User: The target is a DUF3791 domain-containing protein from Adlercreutzia, and the binder is a nanobody. What chemical problem does the site pose?

Target: MGFDEEAVTDEQREACAVVVMRTMLEDWCDDTGAPFDDALDAFASSRTYELLFDFSSRQWAEGPDNLRFVWEQEKKNG

Starting nanobody: QVQLQESGGGLVQPGGSLRLSCAASGRISSLLAMSWFRQAPGKEREFVATAGVFGGNTFYADSVQGRFTVSRDNAKNTVYLQMNSLKPEDTAVYYCAIGFFGRSEDDYDYWGQGTQVTVSS

This is the structural model for those sequences.
């Protein structure tokens, strides 16, 4: 879905980021067996979460598979 | 398992100010949105303001924009609503809510019991 970024509000960006995060975490929990609350706490402590909610990064527009890739790279490097 | 308790309501004259607080206890992700809703007698509950992730982004209903300020203290799991320039139409029970994010009641999983705000001469 290609949106005109100049028309998107910060509230819409926040909403998109939340959906991307929830979708990624649900899929990650399905794959790993982790409880969702544990996954949410782990993600909340990451730099990837800070990136997602920094709208200049455009991570909110890239989708949950991309977000998961970024988070998994952080875990490898960190 | 999550409990929310609002405080700071009361009776105030038009033009006055109040500061509401809502303390959350139990296991809460530090990164859920914390929001305020209100319900006037005979009306449906309506969105007032939200402190989004970490409280960095804040969003307001048009009717309170410029008069109300939401903020949060993540260390205390507490959200605040500073209400200035109060009007009689702000009279309502104010509810704290926690959930992922949105303007709809359905976006929020945890609710407080409410605190009454009355703006009257």
């Amino acid at each position: 879905m290609g949106f005109d970024e100049e028309a998107v509000t910060d509230e819409q960006r926040e909403a998109c980021a939340v959906v991307v995060m929830r979708t990624m975490l649900e899929d990650w929990c399905d794959d790993t067996g982790a409880p969702f609350d544990d996954a949410l706490d782990a993600f909340a402590s990451s730099r990837t979460y800070e990136l997602l909610f920094d709208f200049s990064s455009r991570q909110w527009a890239e989708g949950p598979d991309n977000l998961r890739f970024v988070w998994e790279q952080e875990k490898k490097n960190g | 398992q999550v409990q929310l308790q609002e405080s700071g309501g009361g009776l105030v004259q038009p033009g006055g100010s109040l500061r509401l607080s809502c303390a959350a206890s139990g296991r809460i992700s530090s990164l859920l949105a914390m929001s305020w809703f209100r319900q006037a007698p005979g009306k449906e509950r309506e969105f007032v303001a939200t402190a989004g992730v970490f409280g960095g982004n804040t969003f307001y209903a048009d009717s309170v924009q410029g008069r109300f300020t939401v903020s949060r203290d993540n260390a205390k799991n507490t959200v605040y609503l500073q209400m200035n320039s109060l009007k009689p139409e702000d009279t309502a029970v104010y509810y704290c809510a926690i959930g992922f994010f949105g303007r709809s009641e359905d976006d929020y999983d945890y609710w407080g019991q409410g605190t009454q705000v009355t703006v009257s001469s």

Reply: Its helices put greasy side chains right beside acidic ones, so a binder has to cover the former without leaving the latter short of partners. The target's V18, M21, F36, L40, Y49 and F53 offer hydrophobic surface, while its E11, E14, D37, D38 and D41 carry negative charge. Every structure and outcome here is computed, not measured in an assay. Changes always refer to the nanobody, which is numbered sequentially rather than by an antibody scheme.

User: In the first trial, can R27K+F100L out-bind the starting design?

Reply: No, it is predicted to fall short. In CDR1, R27 forms salt bridges with the target's D38 and D41. In CDR3, F100 lies against the target's V18, M21, R22, F36 and L40. The variant has no reliable pose. Lysine offers fewer hydrogen bonds and leucine less surface, so either could be responsible.

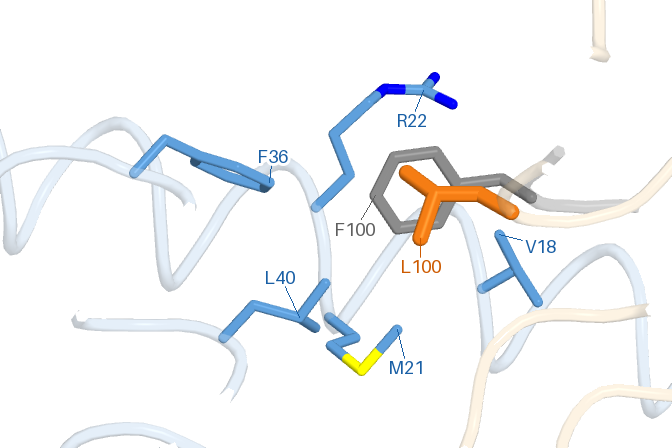
F100L beside target V18, M21, R22, F36 and L40, with the old side chain gray, the new one orange and the target's residues blue. Only one of the repeated predictions is pictured each time, with dashes for its possible hydrogen bonds; a bond that most other predictions lack is treated as absent in the text.

User: Suppose I say F100E+F101L would impair recognition of the target. True?

Reply: True, predicted recognition is impaired. Glutamate brings charge to the mostly greasy patch under F100, and leucine removes the ring that F101 rests on the target's E11, E14 and A15. With no dependable pose, both explanations remain inferences.

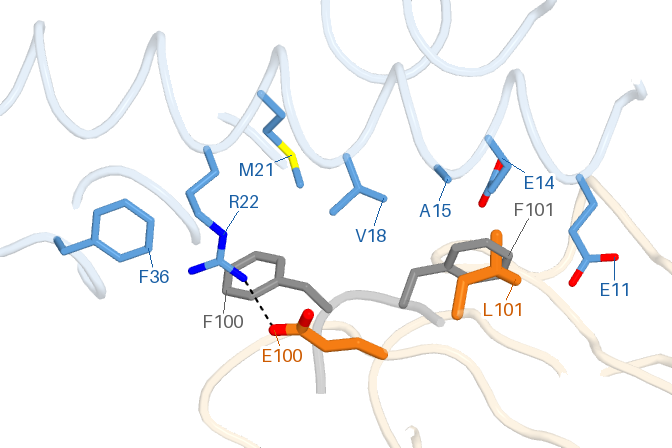
F100E+F101L with target E11, E14, A15, V18, M21, R22 and F36.

User: Does L32P+N57R strengthen binding?

Reply: Yes, it strengthens predicted binding, and both changes carry forward. In CDR2, N57 only hydrogen-bonds to the target's E14. Arginine makes that a salt bridge, and also reaches the target's F53 backbone and F55 ring. L32 grazes target L40, whereas proline meets target V18. CDR1 shifts too: S30 gains target L40 and D41, while S29 and L31 lose contacts. The charge pairing looks helpful, but neither change is isolated.

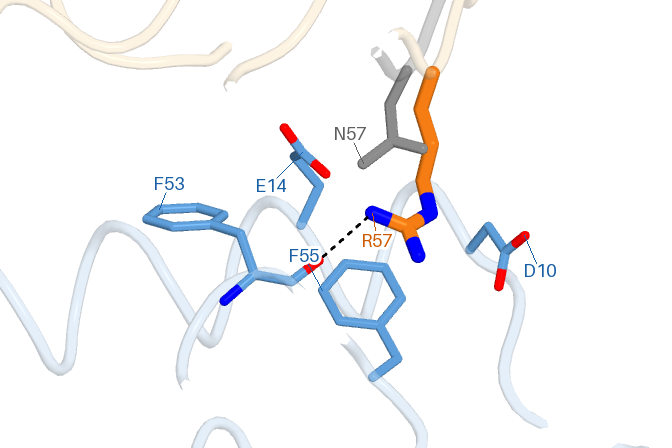
N57R with target D10, E14, F53 and F55.

User: True or false: with R57Y+F100H, the nanobody no longer binds as well as the best design so far.

Reply: True, it is expected to bind far less well. Tyrosine cannot form R57's salt bridge with target E14, and histidine puts a smaller, more polar ring on the patch around target V18. That reasoning comes from the old contacts, since the variant's placement is uncertain.

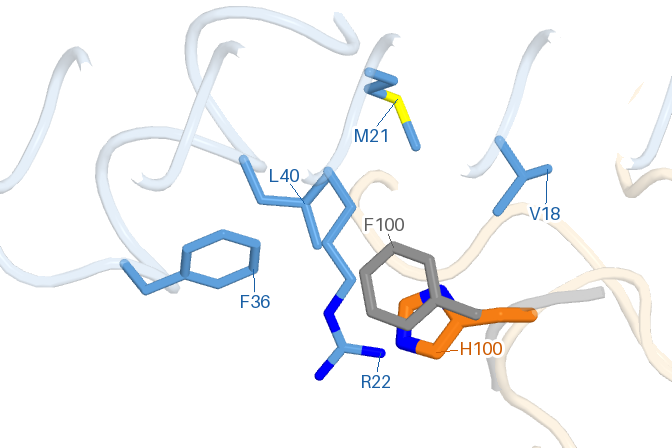
F100H, laid onto the earlier design's pose, with target V18, M21, R22, F36 and L40.

User: Can F100W out-bind the best design so far?

Reply: Yes, by prediction it can, and it is kept. Tryptophan touches the same target residues as phenylalanine: V18, M21, R22 and F36. This change comes alone, so it earns the credit. Its larger ring probably covers that patch more fully.

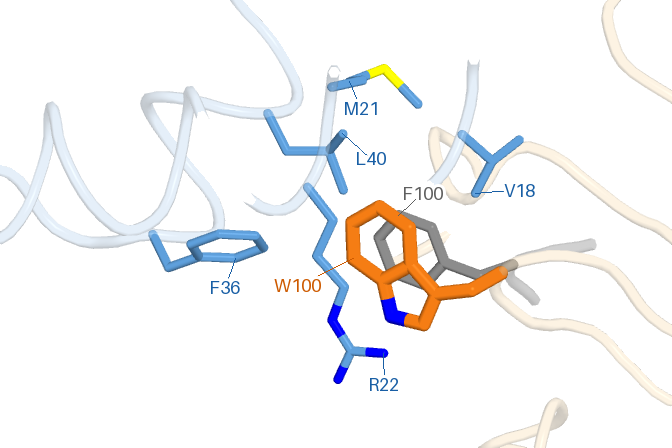
F100W with target V18, M21, R22, F36 and L40.

User: P32L+F54G would impair recognition. Is that true?

Reply: Not true; predicted recognition improves, and both changes stay. In CDR2, F54 leans on the target's Y49 and E50, whereas glycine hydrogen-bonds to target E14 through its backbone. Restoring L32 gives up proline's contacts with target V18 and M21, but neighbouring L31 gains target M21 and F43. Losing the ring may let the loop settle closer, though the CDR1 rearrangement could matter too.

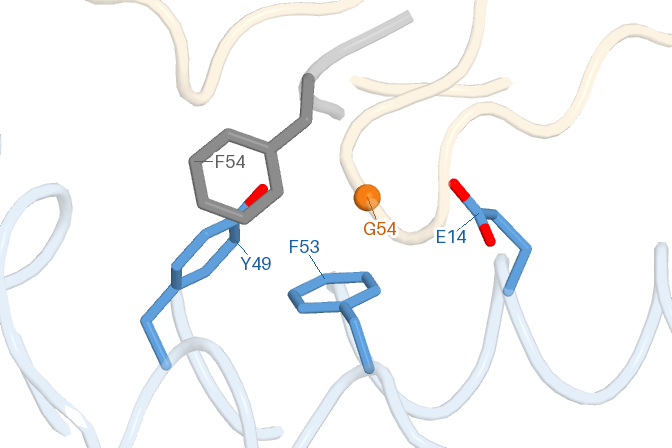
F54G, with the old binder laid onto the new pose, beside target E14, Y49 and F53.

User: Does R27H+F101Y strengthen binding?

Reply: No, modelled binding gets much weaker. Histidine keeps just a hydrogen bond to target D41, losing arginine's salt bridges and its hold on target D37. Tyrosine still covers target E14, A15 and V18, and now hydrogen-bonds to E11. The lost charge pairing is the more obvious suspect, although burying a hydroxyl may also cost something.

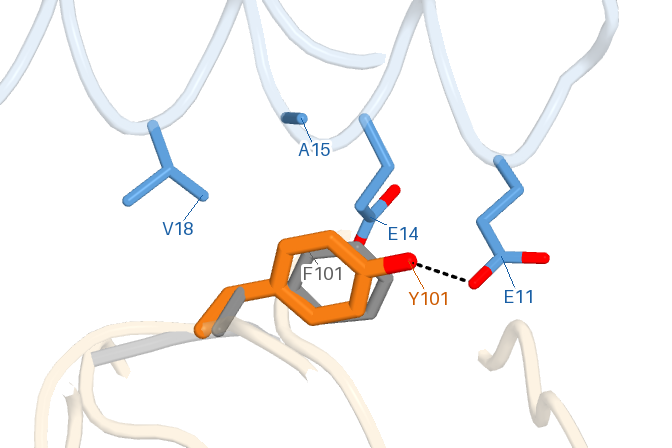
F101Y with target E11, E14, A15 and V18.

User: True or false: V53T+G54S binds less well than the best design so far.

Reply: True, and the predicted drop is large. The nanobody's V53 nestles against the target's V18 and F53, and its backbone bonds to target E14 and Y49. G54 also bonds to E14. No trustworthy pose emerges for the variant. Serine may disfavor a loop shape that glycine allows, but threonine cannot be cleared.

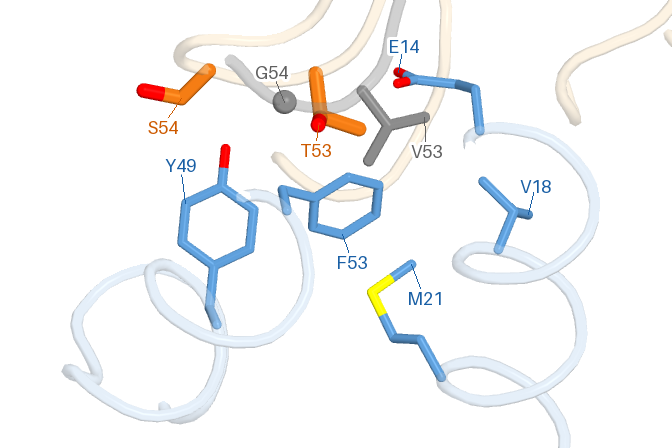
V53T+G54S, laid onto the earlier design's pose, with target E14, V18, M21, Y49 and F53.

User: Can L31Y+F59R out-bind the best design so far?

Reply: No, it falls far short in the prediction. L31 sits among the target's M21, L40, F43, A44 and Y49, where tyrosine may be too bulky. F59, in CDR2, lies across target D10, E11 and E14. Arginine looks suited to those acids, but it sacrifices a flat packing surface. The pose is too uncertain to separate these effects.

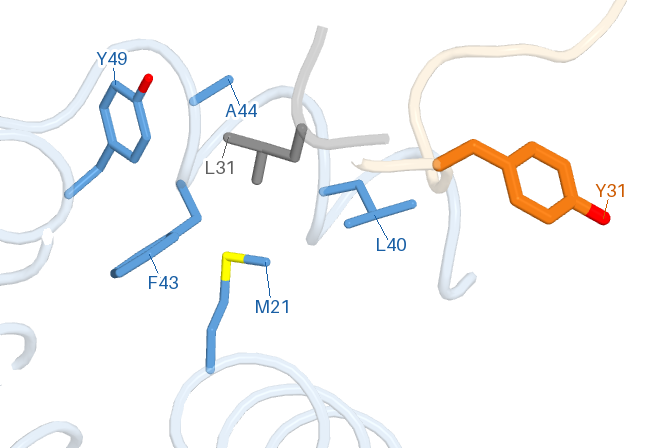
L31Y, laid onto the earlier design's pose, with target M21, L40, F43, A44 and Y49.

User: Would it be true to say L31T+R57Q impairs recognition?

Reply: True, computed recognition is badly impaired, and no convincing pose remains. Threonine is shorter and more polar than leucine, so it probably fills L31's hydrophobic pocket poorly. Glutamine can hydrogen-bond but lacks the charge that R57 offers target E14.

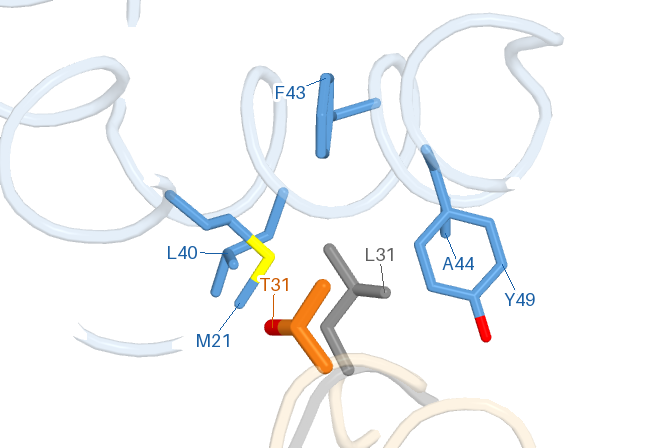
L31T, laid onto the earlier design's pose, with target M21, L40, F43, A44 and Y49.

User: Does G52K+R57S strengthen binding?

Reply: No, predicted binding gets far weaker. G52, in CDR2, only brushes target E14, and there may be no room for lysine despite its complementary charge. Serine loses R57's charge and probably its reach to target F53 and F55. The model cannot place this variant with confidence.

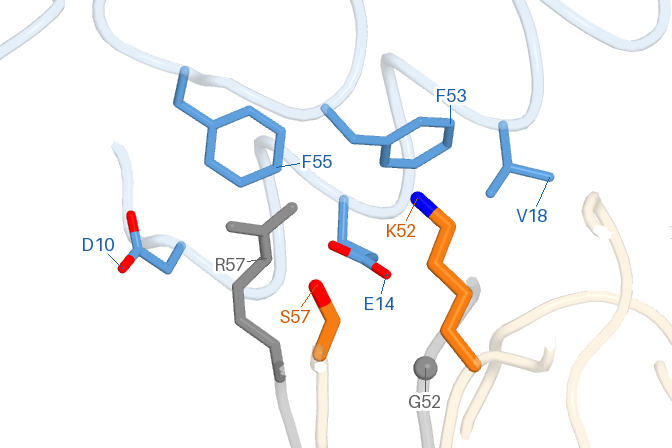
G52K+R57S, laid onto the earlier design's pose, with target D10, E14, V18, F53 and F55.

User: True or false: with R27A+S30L, binding no longer matches the best design so far.

Reply: True, it is predicted to bind less well. Alanine loses all of R27's contacts with target D37, D38 and D41. S30 only skims target A44, and leucine finds no lasting partner. W100 picks up target M21, but that apparently does not offset the missing salt bridges.

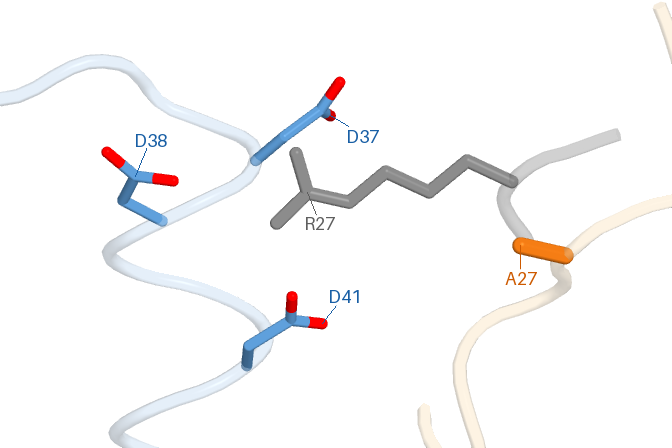
R27A with target D37, D38 and D41.

User: Can G54K+R103H out-bind the best design so far?

Reply: No, it is expected to fall short. Lysine reaches the target's Y49 and A44 backbone but gives up glycine's bond to E14, while neighbouring V53 trades target V18 for packing on Y49. In CDR3, histidine reduces R103's salt bridge with target E11 to a hydrogen bond. The new contacts seem a poor exchange for those with the two glutamates.

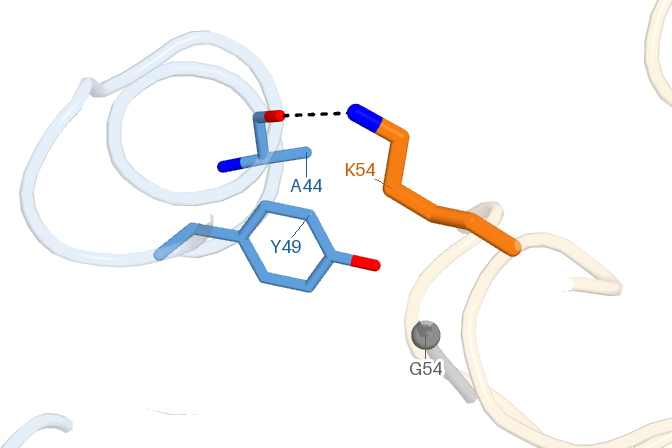
G54K, with the old binder laid onto the new pose, beside target A44 and Y49.

User: G55M+W100E would impair recognition. True?

Reply: True, predicted recognition suffers greatly. In CDR2, methionine packs against the target's F53, which G55 hardly reaches. Glutamate forms a salt bridge with target R22 but abandons tryptophan's contacts with V18 and F36. The nanobody's L31 and F101 also lose packing. A salt bridge here seems unable to replace hydrophobic cover.

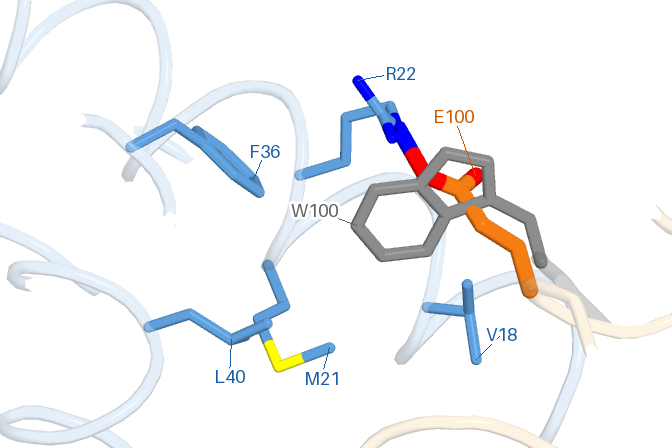
W100E with target V18, M21, R22, F36 and L40.

User: Does S29F+V53N strengthen binding?

Reply: Yes, it strengthens modelled binding, and both changes carry forward. In CDR1, S29 touches only target L40, whereas phenylalanine spans D37, L40 and D41. Asparagine keeps valine's backbone bonds and its packing on target V18 and F53. W100 gains target L40, while R27 loses its bond to the target's D37 backbone and L31 loses target F43. The added ring is a plausible cause, but it is not tested alone.

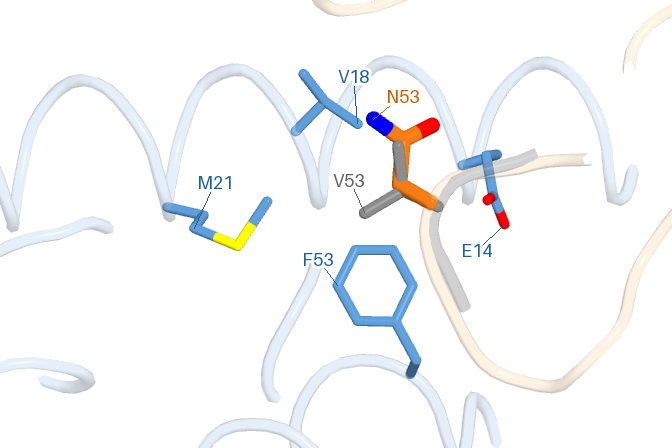
V53N with target E14, V18, M21 and F53.

User: True or false: S30M+G54F binds less well than the best design so far.

Reply: True, predicted binding is much poorer. S30 lightly touches target A44 and Y49, and methionine makes no stable contact. Phenylalanine returns to target Y49, but the backbone bond from position 54 to target E14 disappears, and N53 loses target V18. This again suggests that bulk at 54 displaces the loop.

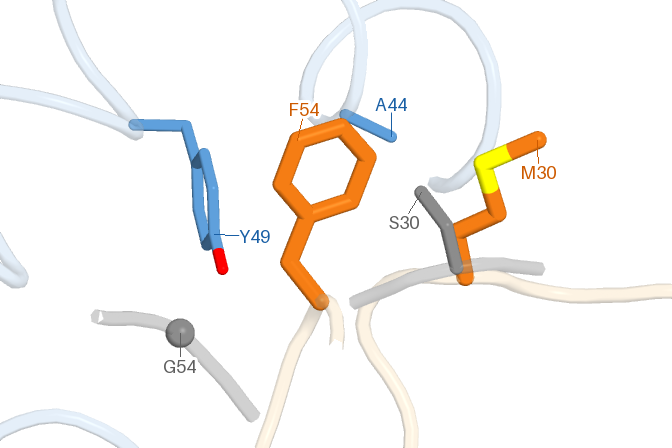
S30M+G54F, with the old binder laid onto the new pose, beside target A44 and Y49.

User: Can N53L+G54S out-bind the best design so far?

Reply: No, it is predicted to fall far short. Leucine keeps asparagine's contacts, and serine retains the backbone bond to target E14 while adding packing on target F53. The contacts do not explain the loss. Loop strain without glycine is one possibility.

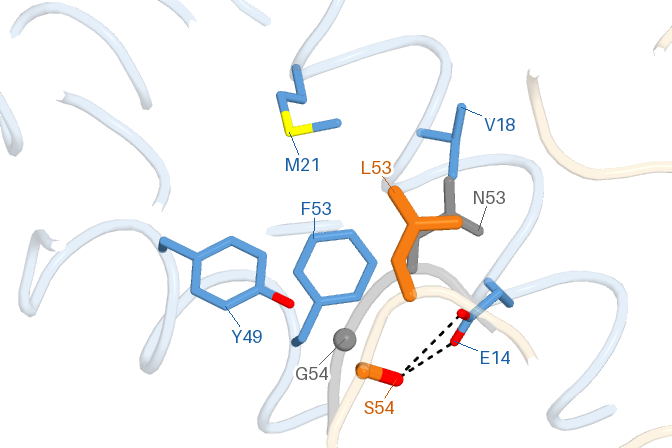
N53L+G54S with target E14, V18, M21, Y49 and F53.

User: Which design is best overall, and what does this target want?

Reply: The best carries S29F+V53N+F54G+N57R+F100W. It has a confidently modelled interface and is predicted to bind far better than the start.

Final nanobody: QVQLQESGGGLVQPGGSLRLSCAASGRIFSLLAMSWFRQAPGKEREFVATAGNGGGRTFYADSVQGRFTVSRDNAKNTVYLQMNSLKPEDTAVYYCAIGWFGRSEDDYDYWGQGTQVTVSS

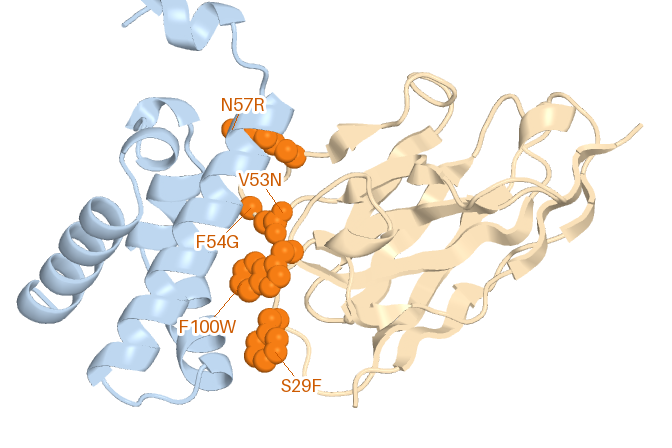
The whole final complex, with the target pale blue, the binder pale orange and the side chains that differ from the start as orange spheres.

The predictions favor a large aromatic at nanobody position 100, with tryptophan over the target's V18, R22, F36 and L40. Around it, they favor leucine at 31 in the pocket by target M21 and Y49, and phenylalanines at 29, 59 and 101 lying along the helices. Arginines at 27 and 103 pair with target D38, D41 and E11, while arginine at 57 reaches target F53 and F55 and, in earlier poses, E14. In CDR2, asparagine at 53 and glycine at 54 bond to target E14 through their backbones.

The predictions argue against small or charged residues at 100, replacing those arginines, swapping leucine 31 for tyrosine or threonine, and adding a side chain at 54. Only F100W is tested alone, so the other preferences are inferred from paired changes.